# A nanobody against a cyanobacterial S1 peptidase

The target is peptidase S1 from Cyanophyceae.

Target sequence: MRGWSAFLWAILLLAGSCWLAASPAQAQVNQRSMFESITLTIGPRLSPDPTELRGVGGGTVPAPEVAGRSETTNGPCVGFVGTKPSHTLILTSFLNYLSLQVQAPEDTTLVIKGPGGTWCNDDFRGKNPGIAGQWLPGTYQIWIGSYSKTNLHPYILRLTQKR

Starting nanobody, numbered sequentially rather than by an antibody scheme: EVQLVESGGGVVQPGRSLRLSCAASGFTFSDNEMHWVRQAPGKGLEWIGNIWTDGTTNYNPSLKSLVTISRDDSTNTLYLQMNSLRAEDTAIYYCARVVVDEDDEQNFPLARLYWGKGTLVTVSS

The two are predicted to dock like this:
Amino acid sequence: MRGWSAFLWAILLLAGSCWLAASPAQAQVNQRSMFESITLTIGPRLSPDPTELRGVGGGTVPAPEVAGRSETTNGPCVGFVGTKPSHTLILTSFLNYLSLQVQAPEDTTLVIKGPGGTWCNDDFRGKNPGIAGQWLPGTYQIWIGSYSKTNLHPYILRLTQKR
Amino acid sequence: EVQLVESGGGVVQPGRSLRLSCAASGFTFSDNEMHWVRQAPGKGLEWIGNIWTDGTTNYNPSLKSLVTISRDDSTNTLYLQMNSLRAEDTAIYYCARVVVDEDDEQNFPLARLYWGKGTLVTVSS
């Protein structure tokens, strides 16, 4: 009977072949996962200040779908992001000032959801996306994206509290 | 010049409803996204929700079933309807205006909050 064991073996070998045939796109997905930041908790004082988080921005989901609107007071919701947030920030207190800036060589877009609703910002006029000002305590989800579905952009997310 | 004056607070019994008002002046109310925030004794600030200029709303998930935000642009007034009040809803309630700096030479928007002195809501038997 157990000739099906030989077929299961062949299936495993084909799966192994898929790994060996992994394209640059498969490597890029794994690389993006390796650069994804975990949750950052920020107390009354950012430490270190500045703090830099690294990642790879982009994805296939239209930014308006994640944001739930096409624009916000901070700017338009444009481009494409991943299905999951790039970063999560947990603020344990009100911050009178925190600057959040995306630094990337390519055009990127920014979506934030958390206390106070939704904020979008892009670098439409060649400026880095970012937001600064007063922040309520709570959990913020951050998506960093691209203007195209196929482009992935390494970035540094720079957080600064001291002015 | 900008003023936000909350009212409608007071002592209320558990299970009752309460409507708070925020009178706005010194800016074009109909062009502004407006928020409600509260602070219970010994606790940090808690965001309740906001309302955009088109009337769409977004709520803190933990409060969504208890609150409704509305606006009347003809009277420059923001409202917070609270239902089924509990003792833990005792707080100072603030309305807030978010302003984004329109001078964009800083390479990114700068958000500032303007809020009033608040109105105290006490929920007690």

All structures and binding effects described here are inferred by computation, and none has been measured.

## CDR2 and CDR3 near target Arg69 and Lys127

The first mutant, W52Q, is predicted to bind more weakly than the starting design, which serves as the reference. In the binder's CDR2, Trp52 lies against target Arg69, whereas the glutamine mutant cannot be placed reliably on the target. An indole ring offers arginine a broad, electron-rich face that a small amide probably cannot replace.

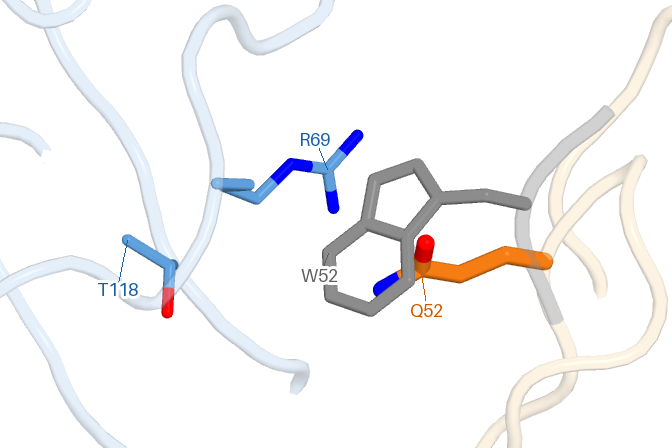
W52Q beside target Arg69 and Thr118, with the old side chain in gray, the new one in orange and target residues in blue. Here and below, any dashes link polar atoms that lie close in one sampled model; a bond that most other predictions lack is treated as absent in the text.

With W52E, the modelled interaction also gets weaker. Glutamate could in principle pair with target Arg69, but no dependable binding geometry emerges. Opposite charge alone seems a poor exchange for the ring.

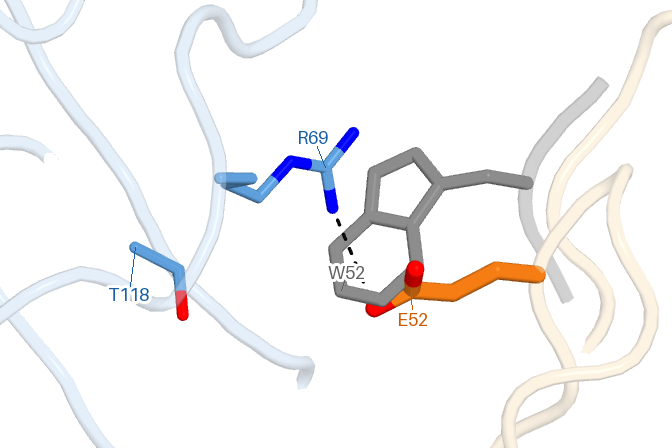
W52E with target Arg69 and Thr118.

N107F, in CDR3, weakens predicted binding. The binder's Asn107 only grazes target Lys127, and the phenylalanine mutant has no well-defined placement, so the contacts do not explain the loss.

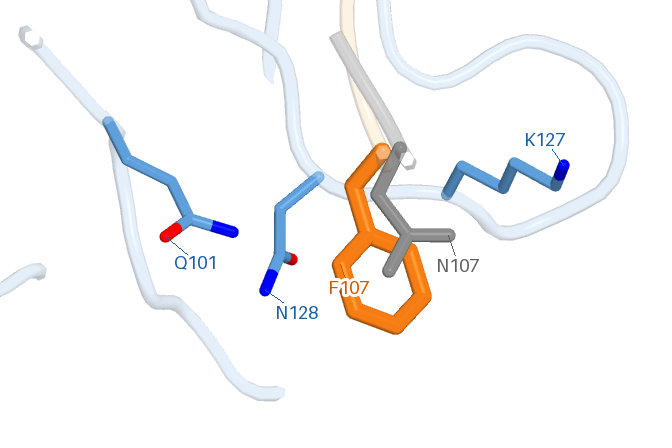
N107F near target Gln101, Lys127 and Asn128.

The W52D mutant is predicted to bind more weakly as well, and its position on the target is uncertain. Like glutamine and glutamate, aspartate lacks the flat surface that the binder's Trp52 presents to target Arg69, which may account for all three results.

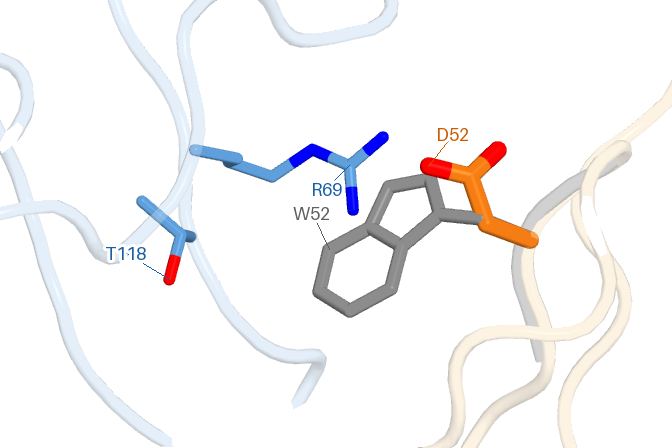
W52D superimposed on the reference pose, with target Arg69 and Thr118.

## CDR1 beside target Thr73

E33D makes the modelled interaction stronger and is carried forward in the new reference. The binder's Glu33 forms a hydrogen bond with target Thr73, while Asp33, one methylene shorter, forms a salt bridge with target Arg69. Elsewhere, binder Pro109 loses contact with target Asn121, and binder Leu113 stops packing against target Gln134. The shorter side chain may fit this polar site better, though the result does not establish the salt bridge as the cause.

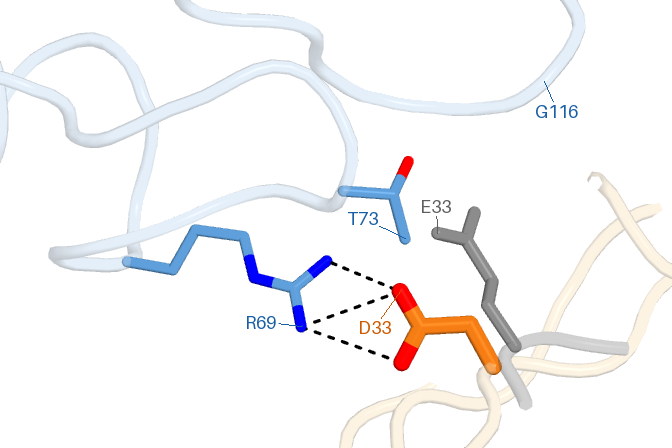
E33D among target Arg69, Thr73 and Gly116.

## CDR3 along target Gln134

The L113F mutant is predicted to bind more tightly and becomes the reference. The binder's Leu113 touches target Leu136 and makes a backbone hydrogen bond to target Gln134. Phe113 keeps both interactions and also rests against Gln134. Its larger, flatter side chain plausibly covers this partly nonpolar patch more fully.

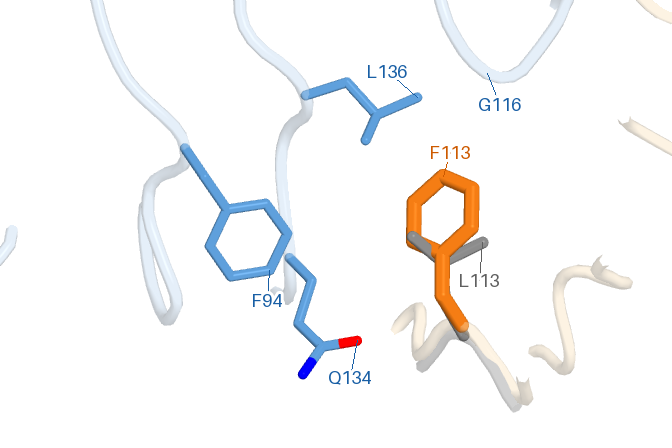
L113F with target Phe94, Gly116, Gln134 and Leu136.

R112K leaves predicted binding about the same and is not retained. The binder's Arg112 leans on target Gln134, which lysine scarcely reaches. Meanwhile, binder Leu45 gains contact with target Leu136, and binder Asp103 forms a salt bridge with target Arg163. These changes may offset the lost packing, or each may matter little.

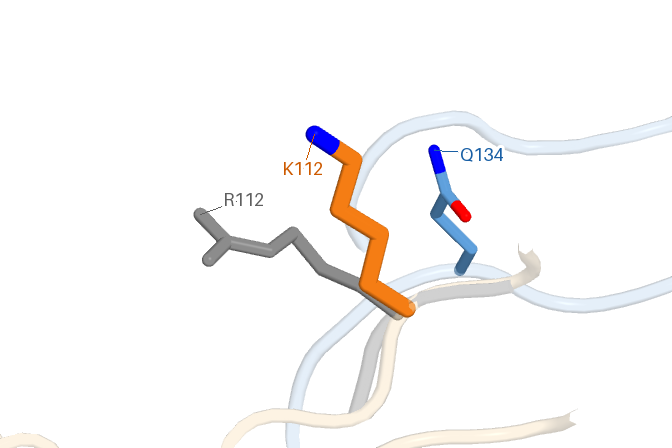
R112K next to target Gln134.

With N107Y/F113L, the modelled interaction gets far weaker. The binder's Asn107 contacts target Lys127, whereas Tyr107 lies against target Phe124 and Arg125. Binder Leu113 keeps the same partners as phenylalanine, so the contacts offer no clear reason for so large a drop. Reversing the favorable substitution at 113 probably contributes, but the share due to tyrosine cannot be isolated.

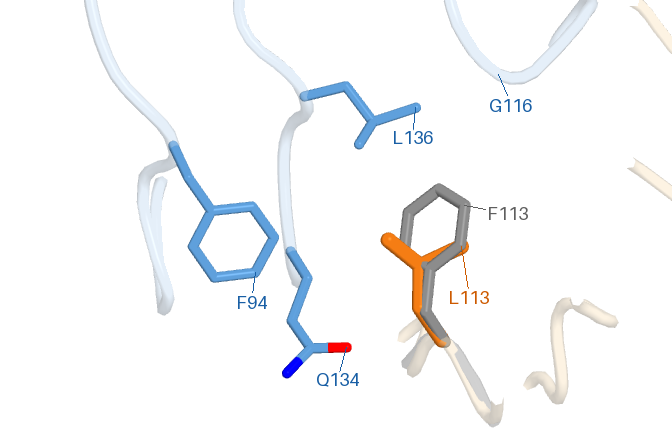
F113L in the N107Y/F113L mutant, with target Phe94, Gly116, Gln134 and Leu136.

## Around the target loop from Arg69 to Asn74

D33N produces no appreciable change in predicted binding, and the reference keeps aspartate. The salt bridge to target Arg69 gives way to a hydrogen bond with target Thr73. The binder's framework residues Leu45 and Trp47 gain some packing, while its Trp52 loses contact with target Gly68. Since a neutral residue of similar size does as well as aspartate, length may matter more than charge here.

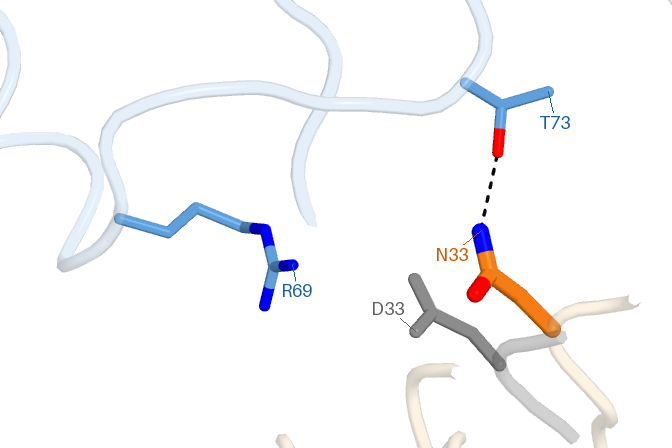
D33N with target Arg69 and Thr73.

The double mutant W52E/F113L is predicted to bind more weakly. The binder's Trp52 lies against target Gly68 and Arg69, while Glu52 keeps only the Arg69 contact and adds a salt bridge to it. Binder Leu113 retains its backbone hydrogen bond to target Gln134 but loses the packing there. The new ion pair is evidently not enough to make up for removing both aromatic rings, although their separate costs are unresolved.

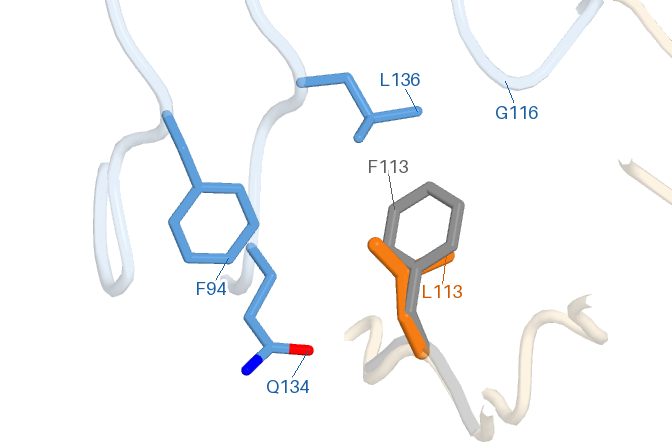
F113L in the W52E/F113L mutant, with target Phe94, Gly116, Gln134 and Leu136.

After V100T, the modelled interaction is essentially unchanged, so valine stays. The binder's Val100 only brushes target Thr73 and Asn74, and the similarly shaped threonine forms hydrogen bonds with both. A hydroxyl must give up bonds to water to make such contacts, which may cancel their benefit.

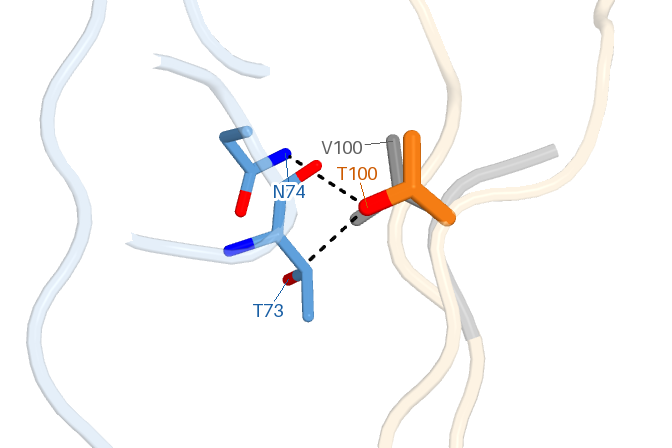
V100T beside target Thr73 and Asn74.

## CDR2 facing target Thr118

N58D/D104K is predicted to bind more tightly, and both substitutions pass into the reference. The binder's Asn58 has no consistent partner, but Asp58 forms a hydrogen bond with target Thr118, whose hydroxyl suits a carboxylate acceptor. Binder position 104, in CDR3, makes no lasting contact as either aspartate or lysine.

Other contacts shift too. Binder Asp33 trades its salt bridge with target Arg69 for a hydrogen bond with target Thr73, binder Trp47 gains target Gly114 and Gly117, and binder Trp52 loses target Gly68. The bond to Thr118 is the most visible explanation, but neither substitution is tested alone.

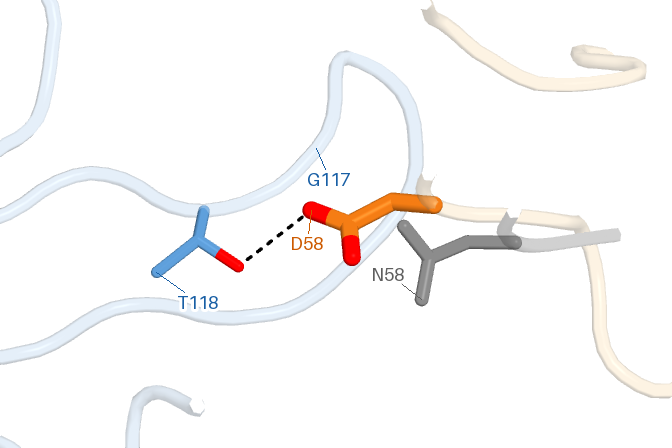
N58D in the N58D/D104K mutant, with target Gly117 and Thr118.

Made on this new reference, W52E/F113L leaves the modelled interaction far weaker. The binder's Trp52 now spans target Arg69, Thr72 and Thr118, and its Phe113 covers target Gln134 and Leu136. Without the two rings, the nanobody finds no reliable orientation. This is consistent with the pair supporting separate parts of the interface, but does not show which matters more.

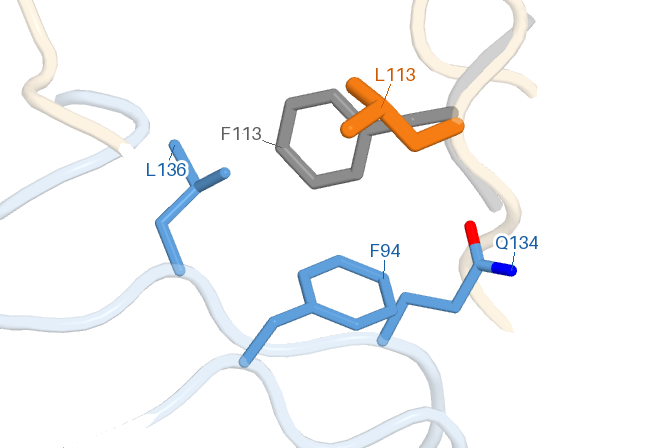
F113L in the W52E/F113L mutant, overlaid on the reference pose, with target Phe94, Gln134 and Leu136.

## CDR3 and CDR1 near target Thr73, Phe124 and Ala132

Predicted binding weakens with P109L. The binder's Pro109 nestles among target Asn74, Phe124, Gly130 and Ile131, and its backbone forms a hydrogen bond with that of target Ala132. Leucine preserves this bond but keeps only Asn74 as a packing partner, while binder Leu110 gains contact with target Gly133. Proline's compact ring probably fits the site better and may also hold the loop in shape.

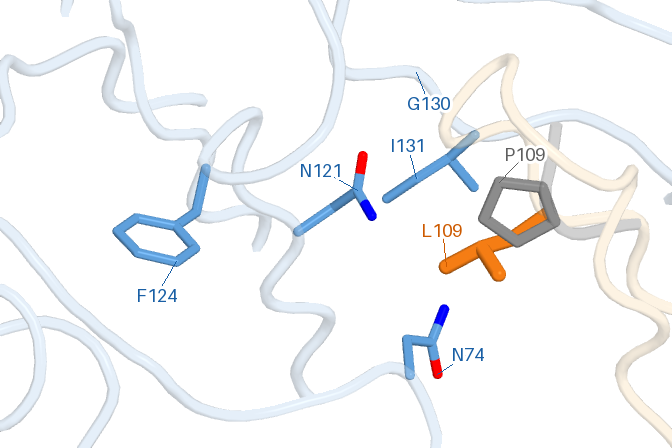
P109L among target Asn74, Asn121, Phe124, Gly130 and Ile131.

D33N, repeated in the present background, is predicted to bind about as tightly as the reference and is not adopted. Both side chains form a hydrogen bond with target Thr73, and binder Leu110 picks up target Gly133. Once again, the negative charge appears dispensable.

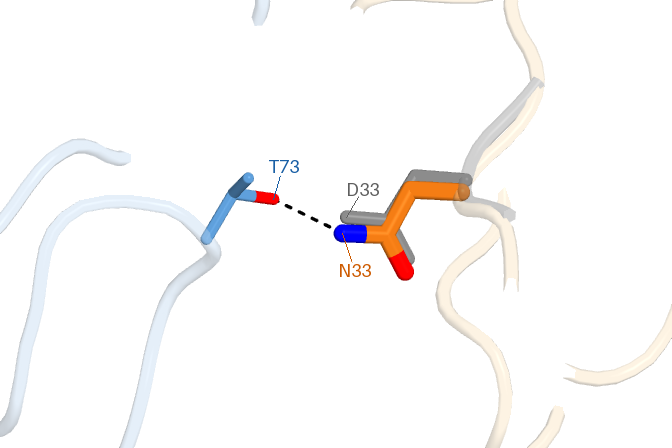
D33N beside target Thr73.

N107F now makes little difference to the modelled interaction, and asparagine remains. The binder's Asn107 skims target Phe124, Arg125 and Lys127, while phenylalanine settles against Lys127 without evident benefit. The same substitution weakens predicted binding in the starting design, so its effect seems to depend on the rest of the binder.

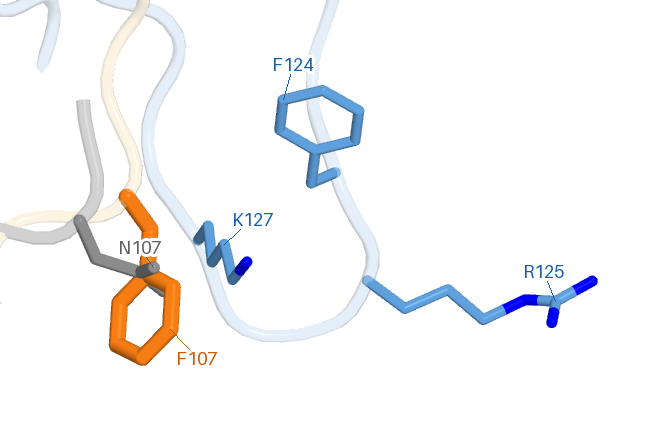
N107F with target Phe124, Arg125 and Lys127.

## The interface as a whole

The best design carries E33D/N58D/D104K/L113F. It is predicted to bind far more tightly than the starting nanobody, with moderate confidence in the modelled interface.

Final sequence: EVQLVESGGGVVQPGRSLRLSCAASGFTFSDNDMHWVRQAPGKGLEWIGNIWTDGTTDYNPSLKSLVTISRDDSTNTLYLQMNSLRAEDTAIYYCARVVVDEDKEQNFPLARFYWGKGTLVTVSS

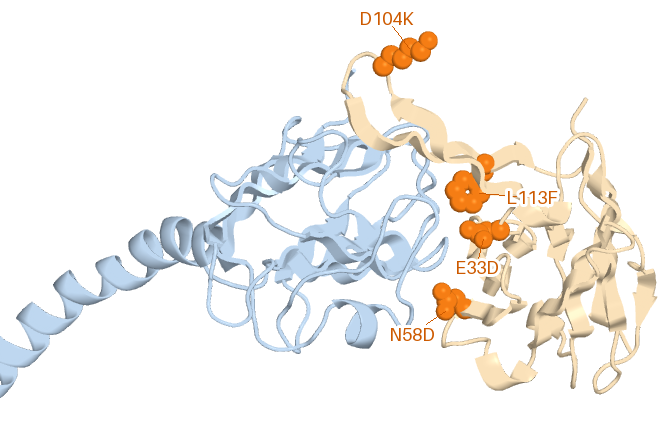
The final complex, with the target in pale blue, the binder in pale orange and the side chains that differ from the start as orange spheres.

The predictions favor a binder with three ring-shaped side chains: tryptophan at 52 against target Arg69, proline at 109 beside target Gly130 and Ile131, and phenylalanine at 113 over target Gln134 and Leu136. Backbone hydrogen bonds from binder positions 109, 111 and 113 align CDR3 with target Ala132 and Gln134. The binder's Leu45 and Trp47 cover the nonpolar surface around target Leu136, although no mutant tests them.

At binder position 33, the predictions prefer a short polar residue, with aspartate and asparagine about equal. Aspartate at 58, facing target Thr118, is favored together with lysine at 104. Binder position 100 accepts valine or threonine, and 112 accepts arginine or lysine.

The substitutions to avoid are smaller polar or acidic residues at 52 and leucine at 109 or 113, and aromatic residues at 107 bring no predicted gain. On this surface, an added hydrogen bond or salt bridge does not reliably strengthen the modelled interaction, particularly when it comes at the expense of close packing.